User: The target is a ketoreductase (KR) domain-containing protein from Sordariomycetes.

Target sequence: MADFWTEEVIADQKRDLPILATKENTAGGTYIVTGANSGLGLEAAKHYVALGAAKVILAVRNLASGENAKAEIEAATSTSGIAEVWHLDLASYDSVKAFASKATEELERIDAVIENAGVALDRFVLAEGHESSVTINVYSTFLLGILLLPKLKESAVKFGTLPI

Starting binder: QLDEFEFELEFEDYEDDDGSYSVFSIIFRFGDFFFVIQFVFFGPNDKSAKRILEAFRPLARAFREYFEEQ

Advisor: All structures and outcomes here come from computed predictions of the interface, not from measurements.

User: The first candidate mutates the binder's Pro44 to Ala, Arg51 to Pro and Leu59 to Ile. How does it fare?

Advisor: It ranks about level with the start, which remains the reference and has no reliable predicted binding position. Ile59, in the binder's helix, rests against target Phe142, while Ala44 and Pro51 find no lasting contact.

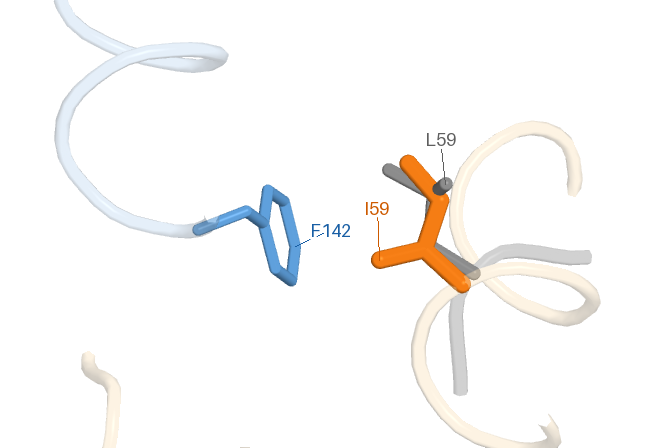
Leu59 to Ile near target Phe142, with the old side chain gray, the new orange and the target blue. Each close-up shows one of several predicted models, with close polar atoms joined by dashes; a bond that most other predictions lack is treated as absent in the text.

User: What about Phe30 to Ile, Phe35 to Met and Leu59 to Met?

Advisor: This ranks far higher and becomes the reference. Met35, on the binder's third strand, nestles among target Val113, Gly145, Leu148, Leu149 and Leu152. Ile30 meets target Lys153 and Ala156, and Met59 meets target Tyr139 and Phe142. Flexible methionines plausibly suit these largely hydrophobic surfaces, though the three mutations share the credit.

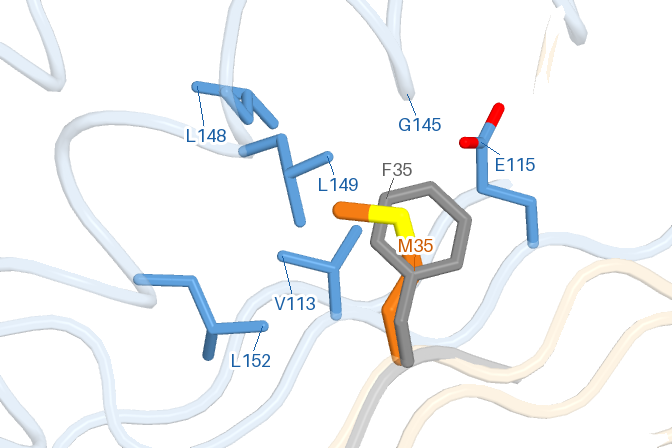
Phe35 to Met among target Val113, Gly145, Leu148, Leu149 and Leu152.

User: And Glu12 to Ile, Arg29 to Glu and Phe34 to Met?

Advisor: The candidate ranks lower. Met34 keeps the backbone hydrogen bonds to target Asp111 and Val113 but loses the ring's contacts with target Leu20, Tyr48 and Ile114. Binder positions 12 and 29 also lose faint contacts, so the cause is uncertain.

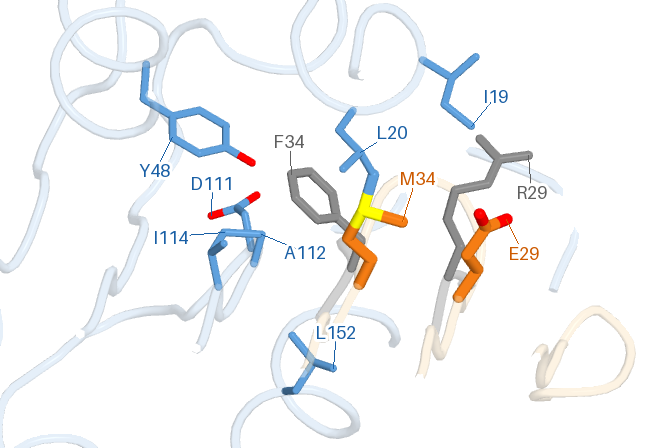
Phe34 to Met and Arg29 to Glu, with target Leu20, Tyr48 and Ile114.

User: How do Phe33 to Gln and Phe42 to Val do?

Advisor: They rank lower. Gln33 gains a hydrogen bond to target Asp111 but gives up target Ile110, Phe159 and Gly160, probably a poor trade for a broad hydrophobic ring. Val42 keeps its backbone bonds but leaves target Gly118.

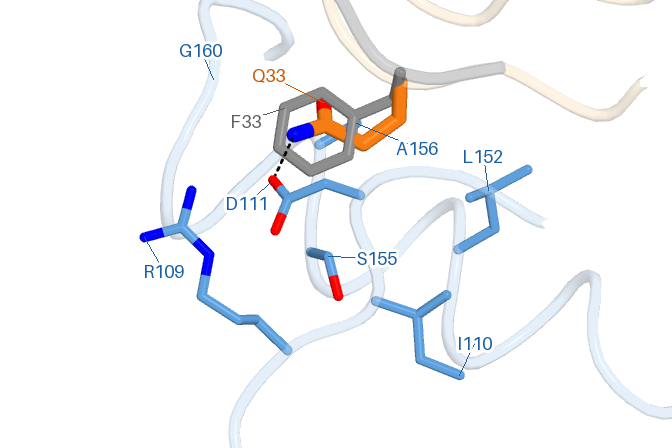
Phe33 to Gln beside target Ile110, Asp111 and Gly160.

User: Next are Gln38 to Asn and Gln70 to Ile.

Advisor: The pair ranks higher and is carried forward. The shorter Asn38 keeps the backbone bonds to target Glu115 and Ala117 and adds a hydrogen bond to target Asn116. At the binder's tail, Ile70 extends the packing from target Lys153 to the nonpolar Leu149 and Pro150. Either gain could matter.

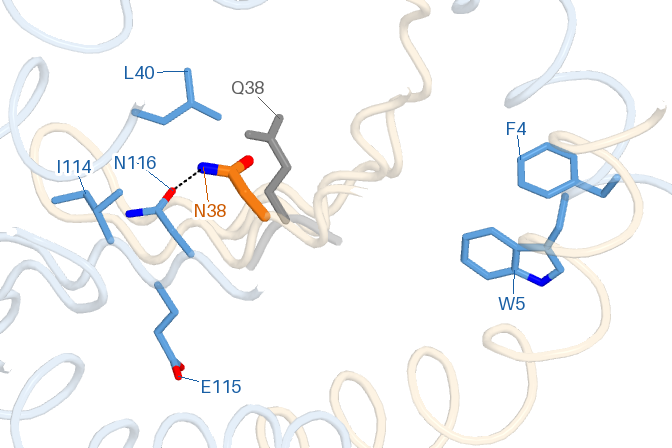
Gln38 to Asn near target Glu115 and Asn116.

User: What happens with Phe7 to Ile, Glu8 to Leu and Leu9 to Ala?

Advisor: The ranking hardly moves, so the reference stays. On the binder's first strand, Ile7 picks up target Phe4, Leu8 stops brushing target Arg15, and Ala9 keeps target Trp5 but loses Val9. These small trades may cancel.

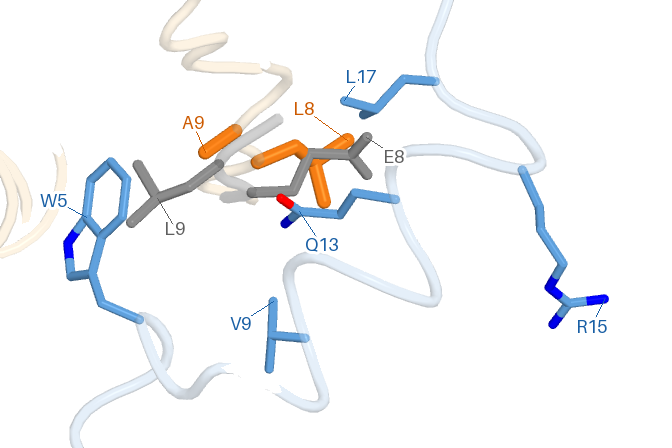
Leu9 to Ala and Glu8 to Leu, with target Trp5, Val9 and Arg15.

User: And Phe28 to Leu, Phe42 to Glu and Asp46 to Glu?

Advisor: This one ranks higher and takes over as the reference, though the contacts don't explain why. Leu28 only grazes target Leu149 and Leu152. Glu42 loses the packing and backbone bonds along target Gly118 to Leu121, merely brushing Val119. Binder position 46 has no stable contact either way.

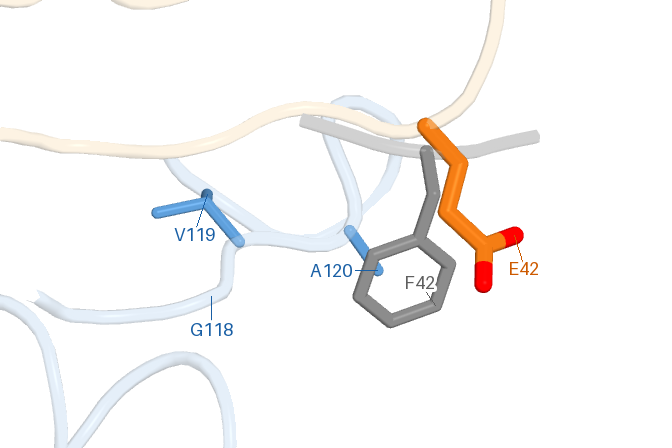
Phe42 to Glu beside target Gly118, Val119 and Ala120.

User: What of Asp16 to Lys, Ile37 to Leu and Glu42 to Pro?

Advisor: The rank is essentially unchanged, and the reference stays. Leu37 adds target Thr141 and Phe142 to its contact with Glu115, without evident benefit. Pro42 still only skims target Val119, and Lys16 stays off the interface.

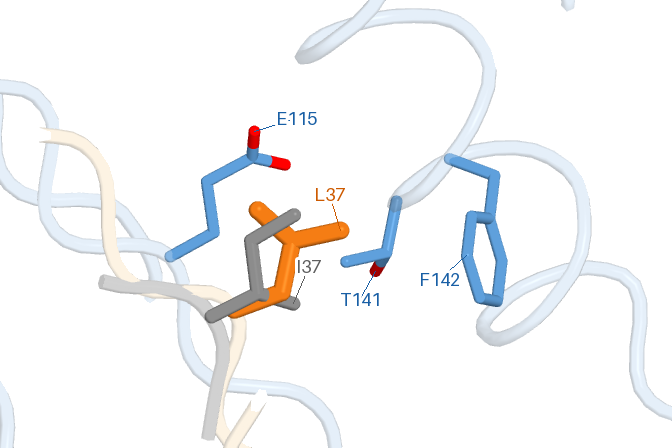
Ile37 to Leu with target Glu115, Thr141 and Phe142.

User: Consider Asn45 to Asp, Arg51 to Glu and Phe56 to Ile.

Advisor: It is roughly a tie, leaving the reference in place. The binder shifts, and Ile56 in its helix swaps target Phe124 for Val138 and Phe142, one hydrophobic contact perhaps replacing another. Glu51 loses target Leu121, which Asp45 still grazes.

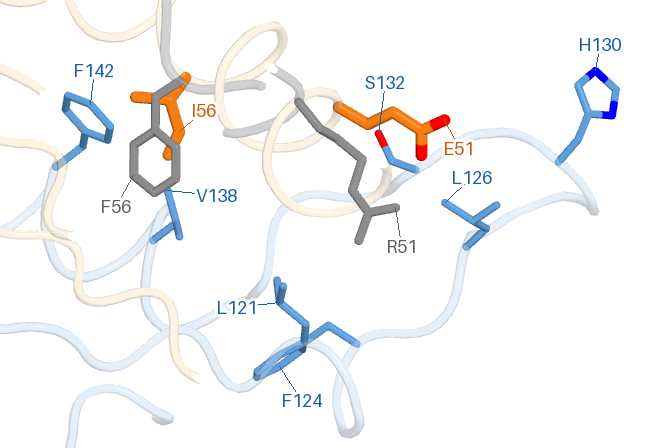
Phe56 to Ile and Arg51 to Glu, with target Leu121, Phe124, Val138 and Phe142.

User: How about Ile26 to Leu, Phe34 to Leu and Tyr66 to Met?

Advisor: These rank about the same and are not kept. Leu26 still meets target Phe142, while Met66 holds target Ile146 but loses Leu149. Leu34 keeps its backbone bonds and loses target Tyr48 and Ile114, though binder Val36 now reaches the latter. The rings at 34 and 66 thus seem replaceable.

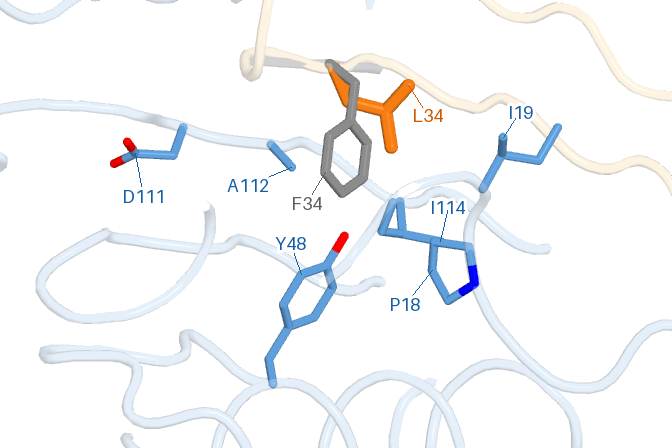
Phe34 to Leu near target Tyr48, Ala112 and Ile114.

User: And Glu10 to Asp, Phe33 to Gly and Phe63 to Tyr?

Advisor: The candidate ranks lower, and its pose shifts. Without a side chain, Gly33 only grazes target Asp111, vacating the patch around Ile110, Ala156 and Phe159. The shorter Asp10 loses a salt bridge to target Arg15, while Tyr63 keeps its partners. Both losses may contribute.

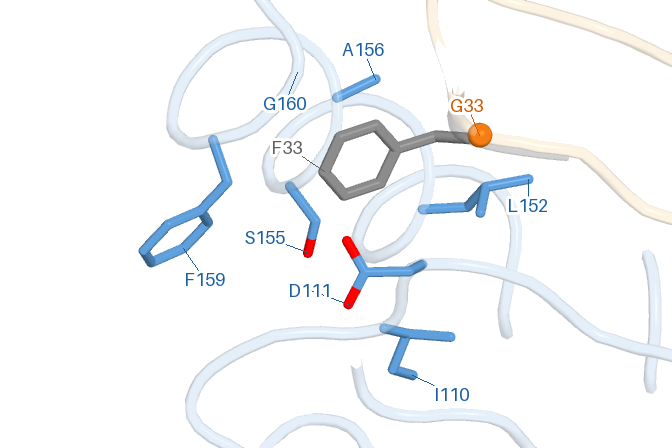
Phe33 to Gly with target Ile110, Asp111, Ala156 and Phe159.

User: What do Ile26 to Tyr, Met59 to Ile and Phe67 to Gln give?

Advisor: A far lower rank. Tyr26 and Ile59 keep their partners, but Gln67 stops packing against target Lys153, retaining the backbone hydrogen bond. The binder shifts, and its Phe63 loses target Leu149. A polar residue may seat the helix poorly here, though that hardly explains so large a drop.

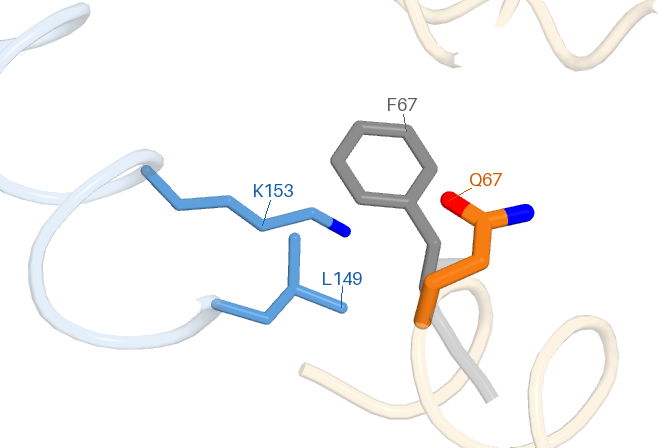
Phe67 to Gln beside target Leu149 and Lys153.

User: Next come Phe34 to Ala, Phe39 to Asn and Ala49 to Lys.

Advisor: They rank far lower, with no dependable pose. Binder Ala49 has no stable contact to lose, but Phe39 in the reference spans target Ala117, Val119, Val138, Thr141 and Phe142. Putting a small polar group there while stripping the ring from 34 probably costs the third strand too much packing.

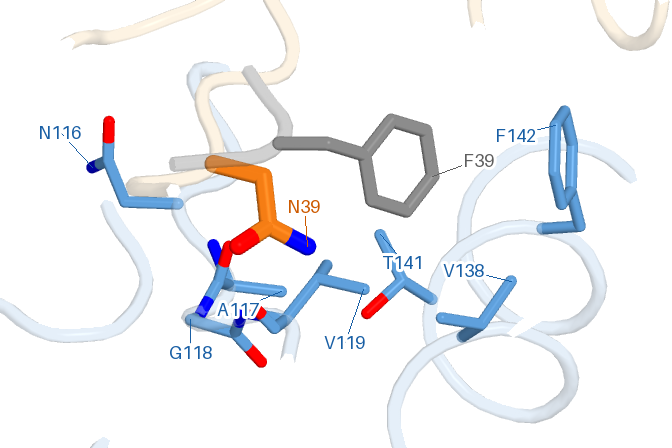
Phe39 to Asn, overlaid on the reference pose, with target Val119, Val138 and Phe142.

User: What about Ile26 to Ala, Met59 to Phe and Phe63 to Tyr?

Advisor: This combination ranks lower. Ala26 no longer reaches target Phe142, while Phe59 keeps its partners. In a shifted pose, Tyr63 hydrogen-bonds to the backbone of target Phe142 and Ile146 but stops packing on Phe142 and Leu149. Thinner hydrophobic cover over that target helix may be responsible.

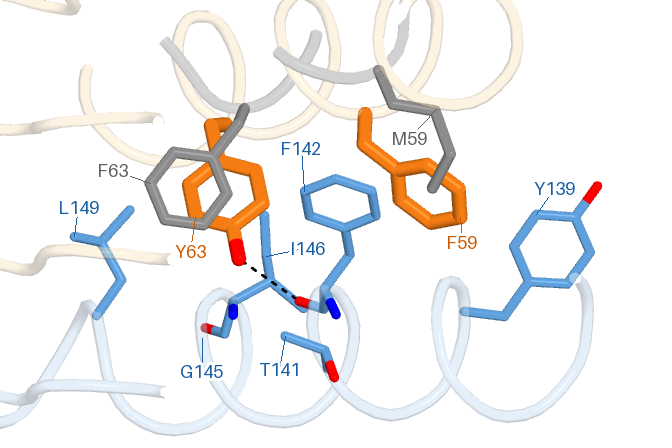
Phe63 to Tyr and Met59 to Phe, with target Tyr139, Phe142, Ile146 and Leu149.

User: And Phe11 to Leu, Ile37 to Arg and Tyr66 to Met?

Advisor: The ranking falls far lower, and no clear pose emerges. Met66 is tolerated in an earlier candidate and binder Phe11 has no stable contact, so suspicion falls on Arg37. Although Ile37 touches target Glu115, a long charged side chain may not fit so near target Phe142.

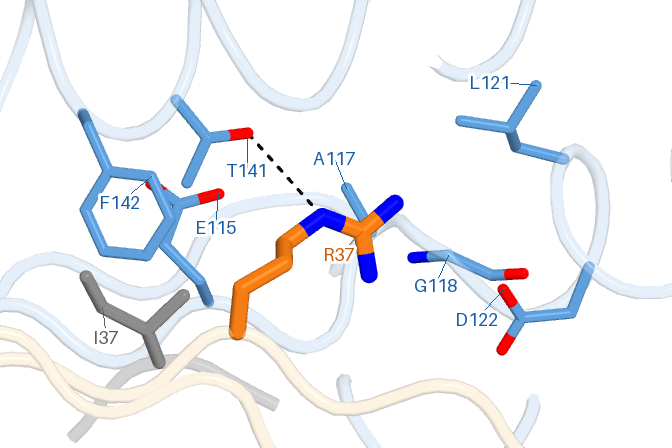
Ile37 to Arg near target Glu115, Thr141 and Phe142.

User: How do Tyr14 to Phe, Ser20 to Asn and Met35 to Ile fare?

Advisor: They rank far lower. Binder positions 14 and 20 stay off the interface, while Ile35 loses target Leu148. The pose shifts, pulling binder Phe41 and Ile52 off target Leu121. A shorter, branched side chain probably fits this pocket less well than methionine.

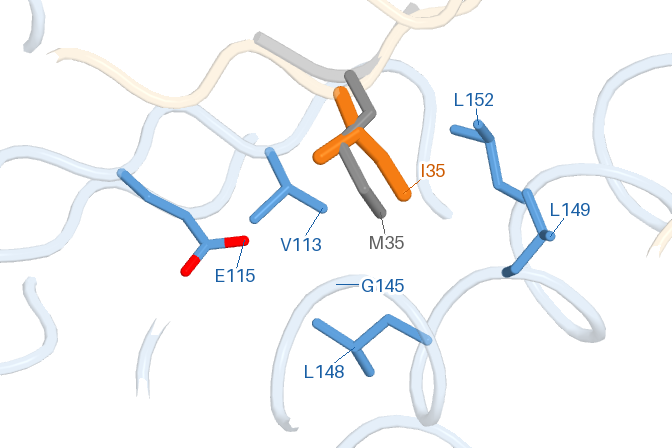
Met35 to Ile among target Val113, Leu148, Leu149 and Leu152.

User: What about Asp3 to Phe and Ala55 to Leu?

Advisor: Their rank is much the same, so the reference holds. Leu55 touches target Phe124 as alanine does. The binder shifts, and its Phe3 gains target Lys153 while its Ile70 loses it, apparently an even exchange.

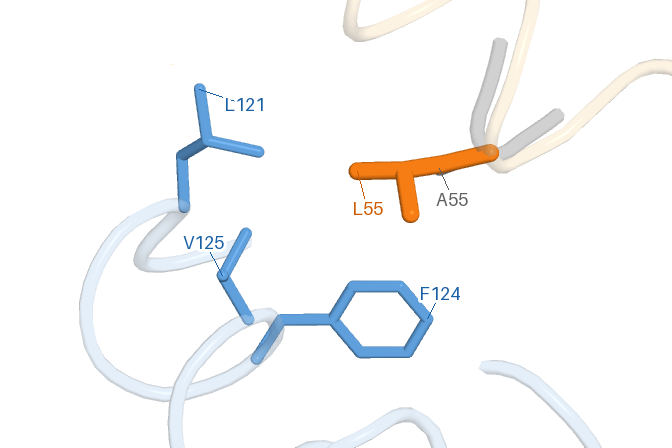
Ala55 to Leu beside target Phe124.

User: And Phe33 to Leu, Met35 to Ile and Ala55 to Asp?

Advisor: This candidate ranks far lower, again with a shifted pose. Leu33 loses target Ile110, Phe159 and Gly160, Ile35 loses target Gly145 and Leu148, and the charged Asp55 leaves target Phe124. Three hydrophobic sites lose contact together, so none takes sole blame.

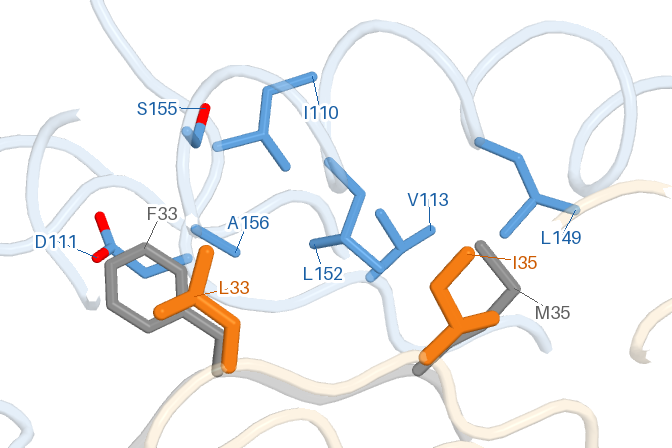
Phe33 to Leu and Met35 to Ile, with target Ile110, Val113, Leu149 and Leu152.

User: What happens with Val36 to Ile, Phe39 to Ile and Ile70 to Asn?

Advisor: They rank lower. Ile36 preserves its backbone bonds, but Ile39 keeps only target Val138 of the ring's partners. Asn70 has a backbone bond to target Lys153 but loses the packing there and on Leu149 and Pro150. Reduced nonpolar contact is the likely cost.

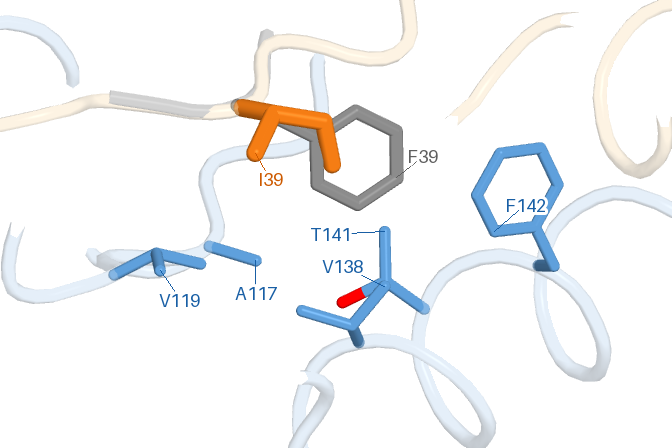
Phe39 to Ile with target Val119, Val138, Thr141 and Phe142.

User: Which design is best overall?

Advisor: The reference that adds Leu28, Glu42 and Glu46 to the earlier Ile30, Met35, Met59, Asn38 and Ile70. It ranks far higher than the start, with a confidently predicted interface.

Final binder: QLDEFEFELEFEDYEDDDGSYSVFSIILRIGDFFMVINFVFEGPNEKSAKRILEAFRPMARAFREYFEEI

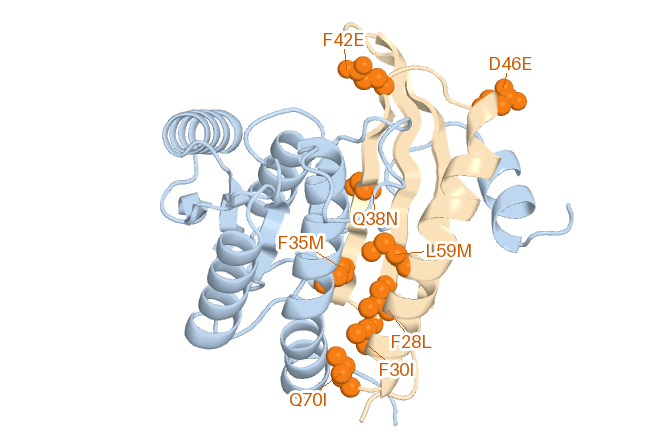
The final complex, with the target pale blue, the binder pale orange and side chains differing from the start as orange spheres.

User: What does this target want from a binder?

Advisor: The predictions favor a strand that pairs its backbone, through binder positions 34, 36, 38 and 40, with the target from Asp111 to Val119. Along it they favor a broad ring at 33 against target Ile110 and Phe159, a flexible methionine at 35 reaching target Leu148, and phenylalanine at 39 between target Val119 and Phe142. Asn38 adds a hydrogen bond to target Asn116.

They also favor hydrophobic cover for the target helix from Tyr139 to Lys153, supplied by binder Met59, Phe63, Phe67 and Ile70. Binder positions 34, 56 and 66 appear to accept some other nonpolar residues, and 42 needs no ring.

Since mutations come in groups, each warning is an inference. The predictions argue against smaller side chains at 33 or 39, isoleucine at 35, arginine at 37, aspartate at 55, and polar residues at 67 or 70.